Student: The target is an acyl-CoA thioesterase from Micromonospora, or perhaps one domain of it. The binder is a 65-residue minibinder.
Target sequence: MTAVRELRWRVEHVDTDAGGVVHFTRYASLLESALLENLDQLGVGVRGLGAEGLELAVRDLRMRYAASARFLDRVRVAVRVERVAGATCEVSGAVHRESDDDTPGELLASGTLVLCVVERATGRAAPLPSSLRRAMWGWKRETGTEGDCDD
Starting binder sequence: WEISIPLFADSPDEARKIMRKFRKQIRKYAKLAAKGDPEGERRYRQFRSFEGYMYRNLLRRFRRR

Predicted starting complex, target first:
């Protein structure tokens, strides 16, 4: 039962500038949305962290912008876990234009998000709770092509 | 092209320093746009719109106390 889920989205007029080109920040929002949907399906999204008095925060965002999406383009957004540590974790994502044959089309944008959690009461960073680390580690194993073998 | 955006600061002073560096980049692209560079104009608009996103993530956190 895979928790990994691509986000499919169609560019709407409100997402574009006067030239019909998607705003740069929209790609970042798409990566965040795809991340949050997957965390929610794993039970460690906003509600799960909130029950522990924690909030998810993006510590750093790196984006690469390769091409432009236009009004009515359809895109796929995929996110995967790259690394899980005690206080932070790292995810990467990509936004591709959909192709006619249901294969990934042109790469539009890619990014890396470094995540941490903060205590709601103080705003200070805290270690990742074990539930989140375990869920993200399981997610990483499911998307890793080579994964460590127990041999 | 790429951009790296710090979105978390441990203090308001650090957050203001990060914002100052980002605004310097915005002014750089504003100069290119003023010279009629179409790529400079596009980047100016993109970075300027991202300024609010950074402000909300970096500085608003300290105002919620």
């Amino acid at each position: 039962m895979t928790a990994v889920r691509e986000l499919r989205w169609r560019v709407e007029h409100v997402d574009t500038d006067a030239g019909g080109v998607v705003h740069f920040t929209r790609y970042a929002s798409l990566l965040e949305s795809a991340l949050l949907e997957n965390l929610d399906q794993l039970g460690v999204g906003v509600r799960g962290l909130g029950a522990e008095g924690l909030e998810l925060a993006v510590r750093d965002l790196r984006m690469r912008y390769a091409a432009s999406a236009r009004f009515l383009d359809r895109v796929r957004v995929a996110v995967r876990v790259e690394r899980v540590a005690g206080a932070t974790c790292e995810v990467s994502g990509a936004v591709h234009r959909e192709s006619d044959d249901d294969t990934p089309g042109e790469l539009l944008a890619s990014g890396t998000l470094v995540l941490c959690v903060v205590e709601r009461a103080t705003g200070r960073a805290a270690p990742l709770p074990s539930s989140l680390r375990r869920a993200m580690w399981g997610w990483k194993r499911e998307t890793g092509t080579e994964g460590d073998c127990d041999d | 092209w790429e951009i790296s955006i710090p979105l978390f600061a441990d203090s308001p002073d650090e957050a203001r320093k990060i914002m100052r560096k980002f605004r310097k980049q915005i002014r750089k692209y504003a100069k290119l746009a003023a010279k009629g560079d179409p790529e400079g104009e596009r980047r100016y608009r993109q970075f300027r719109s991202f300024e609010g996103y950074m402000y909300r993530n970096l500085l608003r956190r300290f105002r919620r106390r």
How does the starting design sit on the target?

Tutor: Its first strand and the loops beside it line up with a target strand, and its second helix covers a nearby target helix. In the strand region, binder Trp1, Ile3, Ile5, Leu7 and Phe8 form backbone hydrogen bonds with target Tyr65, Met63, Leu61 and Arg59, the last shared by Leu7 and Phe8. Binder Glu2 forms a salt bridge with target Arg64. Leu7 rests against target Val58 and Leu61, while Phe8 reaches Arg59, Cys116 and Val118. From the helix, binder Gln46 and Phe50 meet target Phe24, and Tyr53 hydrogen-bonds to target Glu32. All of this, structures and outcomes alike, is computed by a prediction model; no experiment has tested it.

Student: Starting from that reference, what does Pro6→Leu + Phe8→Tyr do?

Tutor: The pair is predicted to be neutral, so the reference stays as it is. Position 6, on the strand, only grazes target Arg59 and Asp60 with either residue. Tyr8 keeps its contact with target Arg59 but loses the backbone hydrogen bond there, along with Cys116 and Val118; its side chain hydrogen-bonds to the backbone of target Ala125 instead. Perhaps the new polar contact offsets the lost greasy ones.

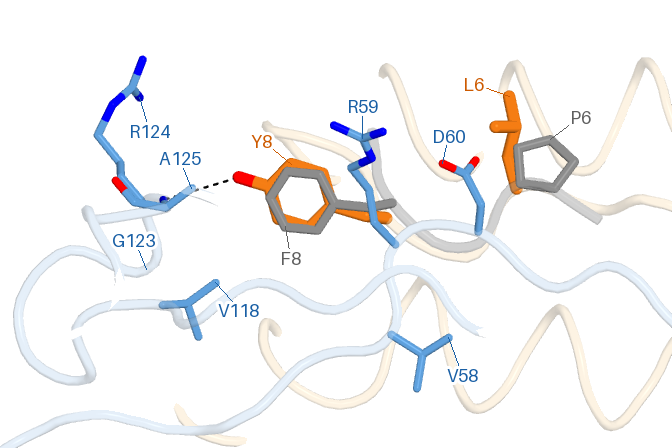
Phe8→Tyr and Pro6→Leu, with the old side chains in gray, the new ones in orange and target residues, including Arg59 and Ala125, in blue. Throughout, dashed lines are the polar contacts of just the one model drawn; the text goes by what most predictions agree on, which may be fewer bonds.

Student: Next, Glu2→Tyr + Leu7→Lys, one on the strand and one in the loop after it?

Tutor: Predicted affinity falls, and neither mutation is kept. In the reference, Glu2 pairs with target Arg64, and Leu7 fills a greasy spot by target Val58 and Leu61. The model no longer places the changed design reliably, so its new contacts can't be read. A likely reason is charge: Tyr2 cannot form the salt bridge, and Lys7 brings a charge to a greasy spot. The two effects can't be separated.

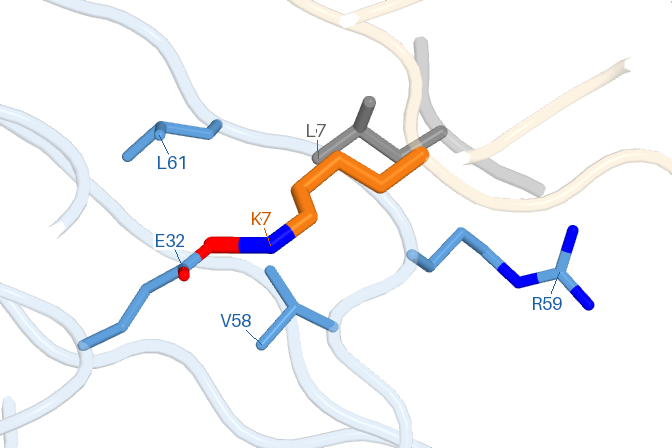
Leu7→Lys, drawn with target Val58, Arg59 and Leu61.

Student: What about Pro6→Asn + Arg65→Gln, the second at the binder's last residue?

Tutor: This design is about level with the reference, which doesn't change. Asn6 still only skims target Arg59 and Asp60. Arg65 has no steady contact with the target, and Gln65 makes just a marginal one with target Arg120. Binder Leu7 loses its touch on target Leu61, yet the prediction hardly moves. A short polar side chain at position 6 probably reaches too little to matter.

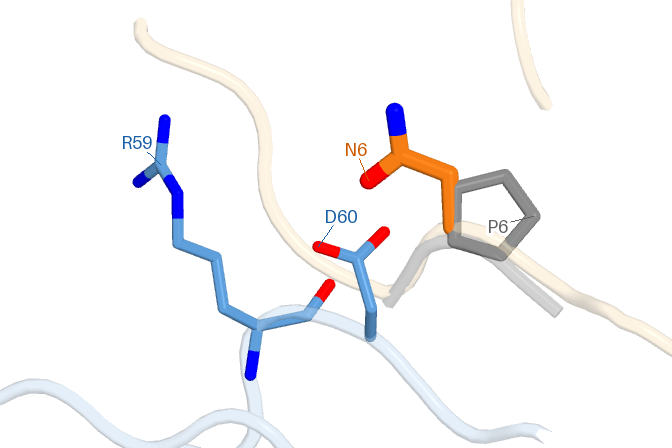
Pro6→Asn, drawn with target Arg59 and Asp60.

Student: And Phe50→Leu + Arg65→Gln, with position 50 on the second helix?

Tutor: Neutral again, by prediction, and the reference carries on unchanged. Leu50 still touches target Phe24 and Thr25, just as Phe50 does. Gln65 hydrogen-bonds to the backbone of target Thr122, and binder Tyr53 picks up target Ala28. In this setting, Leu may simply be greasy enough to hold the same neighbours.

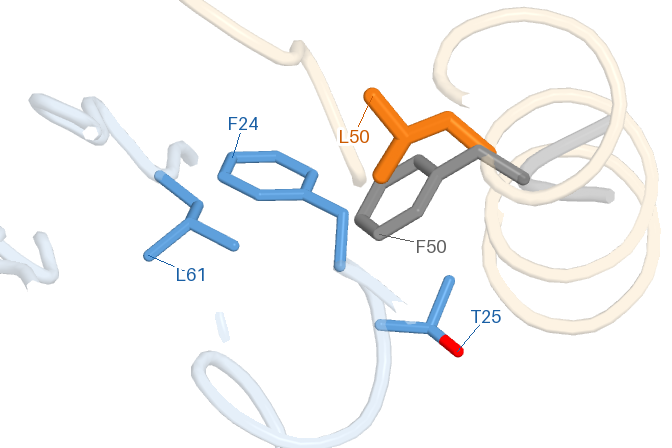
Phe50→Leu, drawn with target Phe24, Thr25 and Leu61.

Student: Suppose both aromatics change: Phe8→Val + Phe50→His?

Tutor: That is predicted to be deleterious, so both Phe residues stay. Phe8 covers target Arg59, Cys116 and Val118, and Phe50 covers Phe24 and Thr25. With the mutations, no dependable binding pose emerges. Val is smaller and His more polar, so lost greasy contact is a plausible cause, though the blame can't be divided.

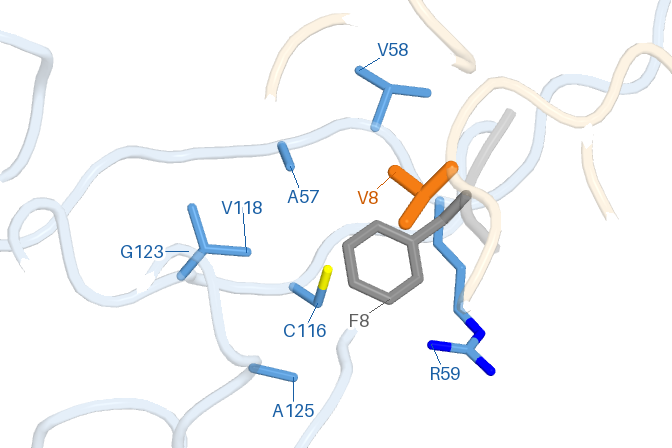
Phe8→Val, drawn with target residues including Arg59, Cys116 and Val118.

Student: Asn57→Lys is a single mutation on the second helix. What happens there?

Tutor: It is predicted to be beneficial, and Lys57 joins the reference. Asn57 has no steady contact with the target, whereas Lys57 forms a salt bridge with target Glu32. The gain probably comes from that pairing of opposite charges, and no second mutation clouds the reading.

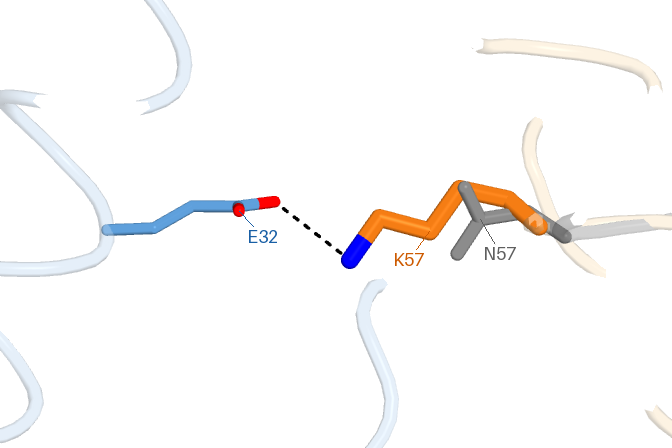
Asn57→Lys, drawn with target Glu32.

Student: With Lys57 in place, how does Ile5→Lys + Leu7→Glu fare?

Tutor: Predicted affinity drops sharply, and the reference keeps Ile5 and Leu7. Both have backbone hydrogen bonds to the target strand, Ile5 at Leu61 and Leu7 at Arg59, and both side chains lie on greasy target residues. The model finds no trustworthy pose for the double mutant. Putting charges against Leu61 and Val58 likely costs too much, but the pair doesn't show which charge hurts more.

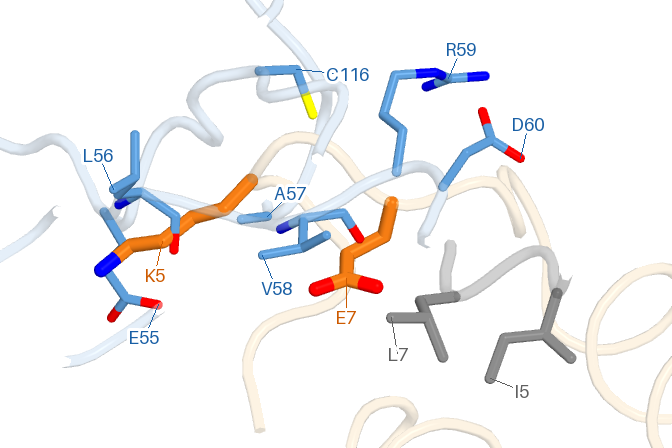
Ile5→Lys and Leu7→Glu, laid onto the earlier design's pose, with target residues including Val58 and Arg59.

Student: Now Pro6→Arg + Gln46→Met, on the strand and the second helix?

Tutor: The pair is predicted to be beneficial, and both mutations enter the reference. Where Pro6 only brushes the target, Arg6 forms a salt bridge with target Asp60, despite sitting close to the like charge of Arg59. Met46 keeps Gln46's contact with target Phe24 and adds Tyr65. Binder Phe8 also gains target Ala125. Opposite charge at one site and a greasier side chain at the other both look helpful, but the credit is shared.

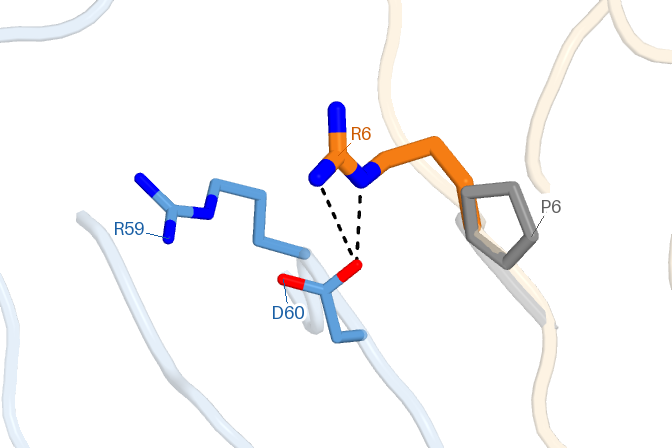
Pro6→Arg, drawn with target Arg59 and Asp60.

Student: On that new reference, what about Arg45→Lys + Tyr53→His, both on the second helix?

Tutor: Predicted affinity falls, so Arg45 and Tyr53 remain. Position 45 grazes target Phe24 with either residue. Tyr53, however, lies against target Thr25, Ala28 and Leu61, and His53 holds no steady contact at all. The smaller, more polar ring is the likelier culprit, although the two mutations aren't tested apart.

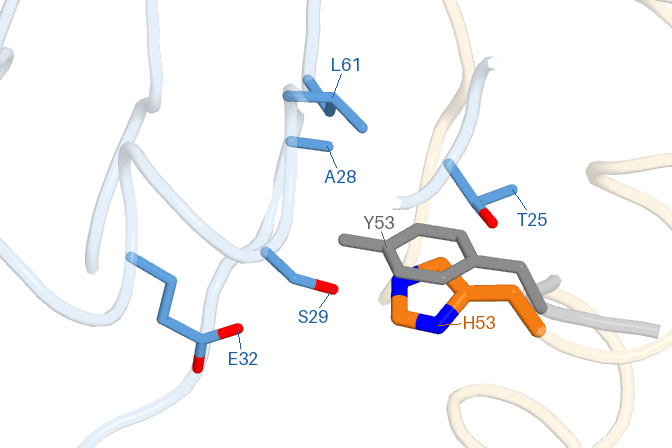
Tyr53→His, drawn with target residues including Thr25, Ala28 and Leu61.

Student: Ser4→Ile + Leu7→Trp would make this edge greasier. What is the prediction?

Tutor: Strongly deleterious; neither mutation is carried forward. Ser4 hydrogen-bonds to target Arg62, which Ile's side chain cannot do. Leu7 fits against target Val58 and Leu61, where Trp may be too bulky. The modelled pose is too uncertain to show what replaces those contacts, or which mutation matters more.

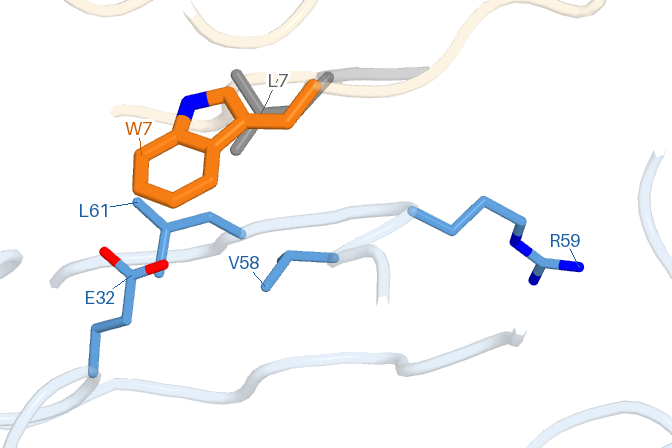
Leu7→Trp, drawn with target residues including Val58, Arg59 and Leu61.

Student: Ile3→Met + Ile5→Val looks gentler, with greasy residues swapped on the strand. Is it?

Tutor: It is still predicted to be deleterious, and both Ile residues stay. The listed contacts are the same before and after: position 3 bonds through its backbone to target Met63, and position 5 does so to Leu61 while also touching it. The contacts therefore don't explain the fall.

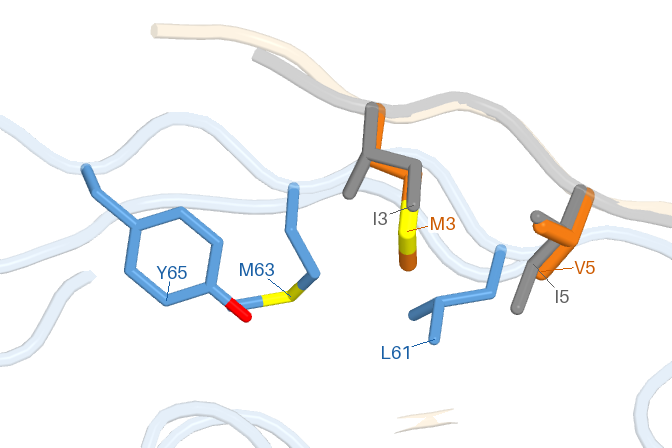
Ile5→Val and Ile3→Met, drawn with target Leu61, Met63 and Tyr65.

Student: Phe50→Leu comes back, this time alone and on the newer reference. Does it behave as before?

Tutor: No, it is now predicted to be strongly deleterious, and Phe50 stays. In this reference Phe50 touches target Phe24, Thr25 and Tyr65, but Leu50 keeps only Thr25. Binder Phe8 also loses target Ala125. Earlier, Leu50 held on to Phe24; here the smaller, non-aromatic side chain appears to give up the aromatic neighbours. The cost of a mutation can depend on the design around it.

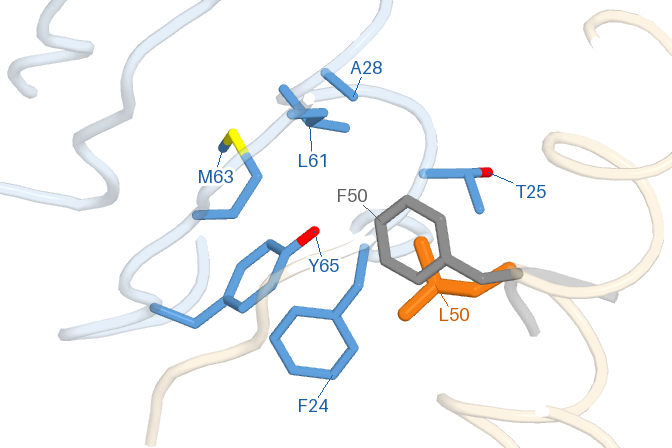
Phe50→Leu in the newer reference, drawn with target residues including Phe24, Thr25 and Tyr65.

Student: What does Ile5→Leu + Leu59→Phe do?

Tutor: Predicted affinity rises, and the reference takes on both. Leu5 keeps the backbone hydrogen bond to target Leu61 but loses Ile5's side-chain contact with it. Position 59, on the second helix, has no steady target contact with either residue. Nothing in the contacts accounts for the gain, and it can't be assigned to one mutation.

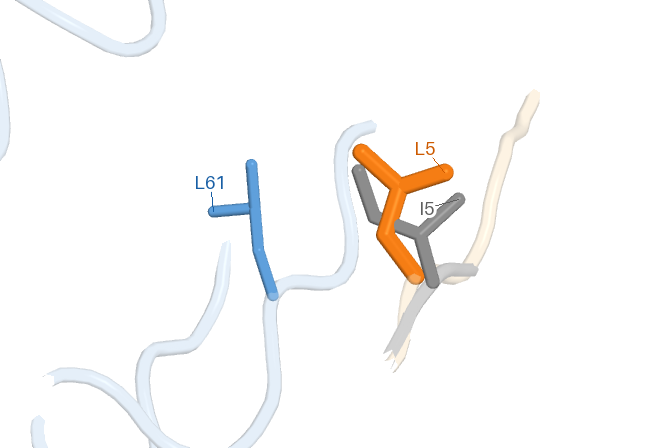
Ile5→Leu, drawn with target Leu61.

Student: Then Arg6→Ala + Leu7→Ile?

Tutor: This is predicted to be strongly deleterious, so Arg6 and Leu7 are retained. Ala6 loses the salt bridge with target Asp60 and only skims the surface. Ile7 keeps the backbone hydrogen bond to Arg59 and the contact with Val58, but no longer reaches Leu61. The missing charge pair is a reasonable suspect, with the change at position 7 possibly adding to it.

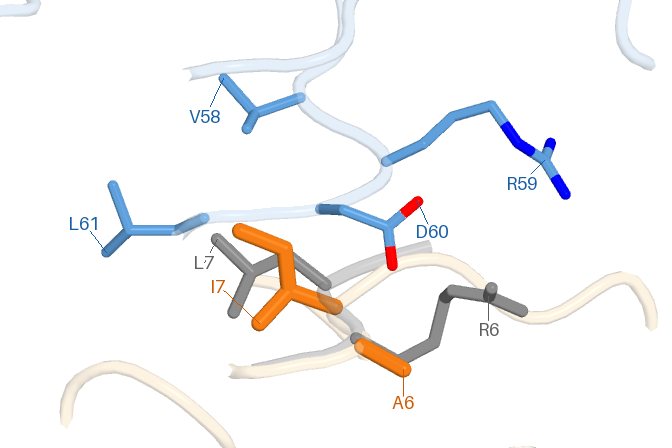
Leu7→Ile and Arg6→Ala, drawn with target Val58, Arg59, Asp60 and Leu61.

Student: How about Ile3→Thr + Arg61→Glu, on the strand and the second helix?

Tutor: A large predicted loss, and the reference doesn't change. Thr3 keeps the backbone hydrogen bond to target Met63. Arg61's side chain hydrogen-bonds to the backbone of target Gly123, while Glu61 makes only a faint contact there. That lost bond may contribute, but Thr3 is also smaller and more polar than Ile, so the cause stays open.

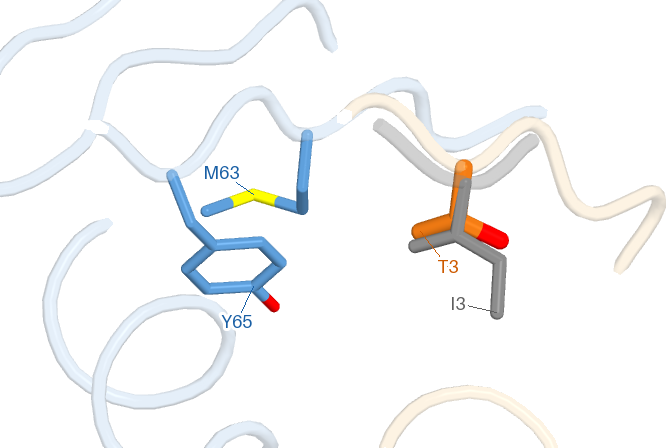
Ile3→Thr, drawn with target Met63 and Tyr65.

Student: And Trp1→Ser + Arg42→Met, at the first residue and on the second helix?

Tutor: The pair is predicted to be beneficial, and both mutations are adopted. Ser1 keeps the backbone hydrogen bond to target Tyr65 but gives up Trp1's contacts with Phe24 and Tyr65. Position 42 has no steady contact before or after. On contacts alone, this gain is unexplained.

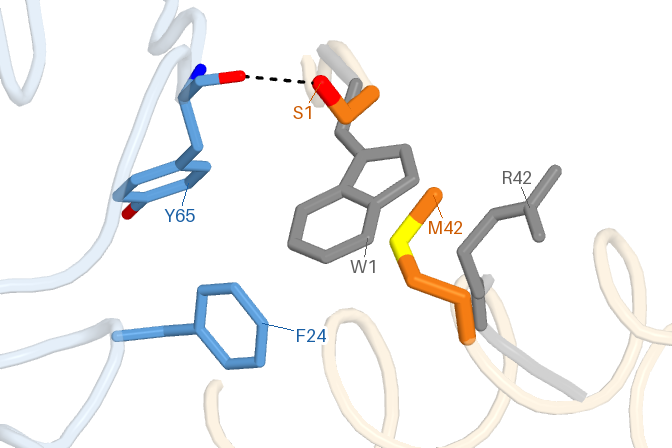
Trp1→Ser and Arg42→Met, drawn with target Phe24 and Tyr65.

Student: So which design is the best overall, and what does it carry?

Tutor: It is this last reference, with Trp1→Ser, Ile5→Leu, Pro6→Arg, Arg42→Met, Gln46→Met, Asn57→Lys and Leu59→Phe. Its predicted affinity is far above the starting design's, and its modelled interface is confident.
Final binder sequence: SEISLRLFADSPDEARKIMRKFRKQIRKYAKLAAKGDPEGEMRYRMFRSFEGYMYRKLFRRFRRR

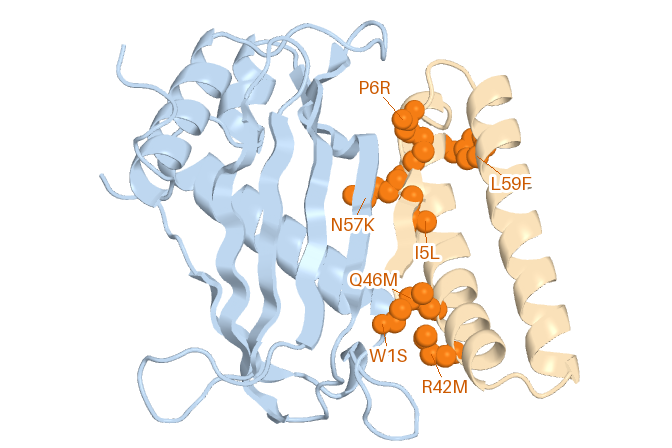
The whole final complex, with the target in pale blue, the binder in pale orange and the side chains that differ from the start as orange spheres.

Student: What does this target want from a binder?

Tutor: The predictions favor a first strand whose backbone bonds to the target strand from Arg59 to Tyr65, with greasy side chains at positions 3, 5 and 7. Leu is the best choice seen at 7: every design that replaces it does worse, though always alongside a second mutation. At position 5, Leu arrives with a gain and Val with a loss, both in pairs. Opposite charges suit the rim: Lys57 for target Glu32 is the cleanest case, Arg6 for Asp60 is well supported, and Glu2 for Arg64 is plausible. On the second helix, large side chains do the covering: Phe50, Tyr53 and probably Met46. Phe50 matters most clearly in the later reference, since Leu is tolerated there earlier on. Phe8 accepts Tyr at no predicted cost, but Val in its place comes with a loss. What to avoid, then, is charge at positions 5 and 7, a bulky Trp at 7, and small or more polar replacements for the helix aromatics.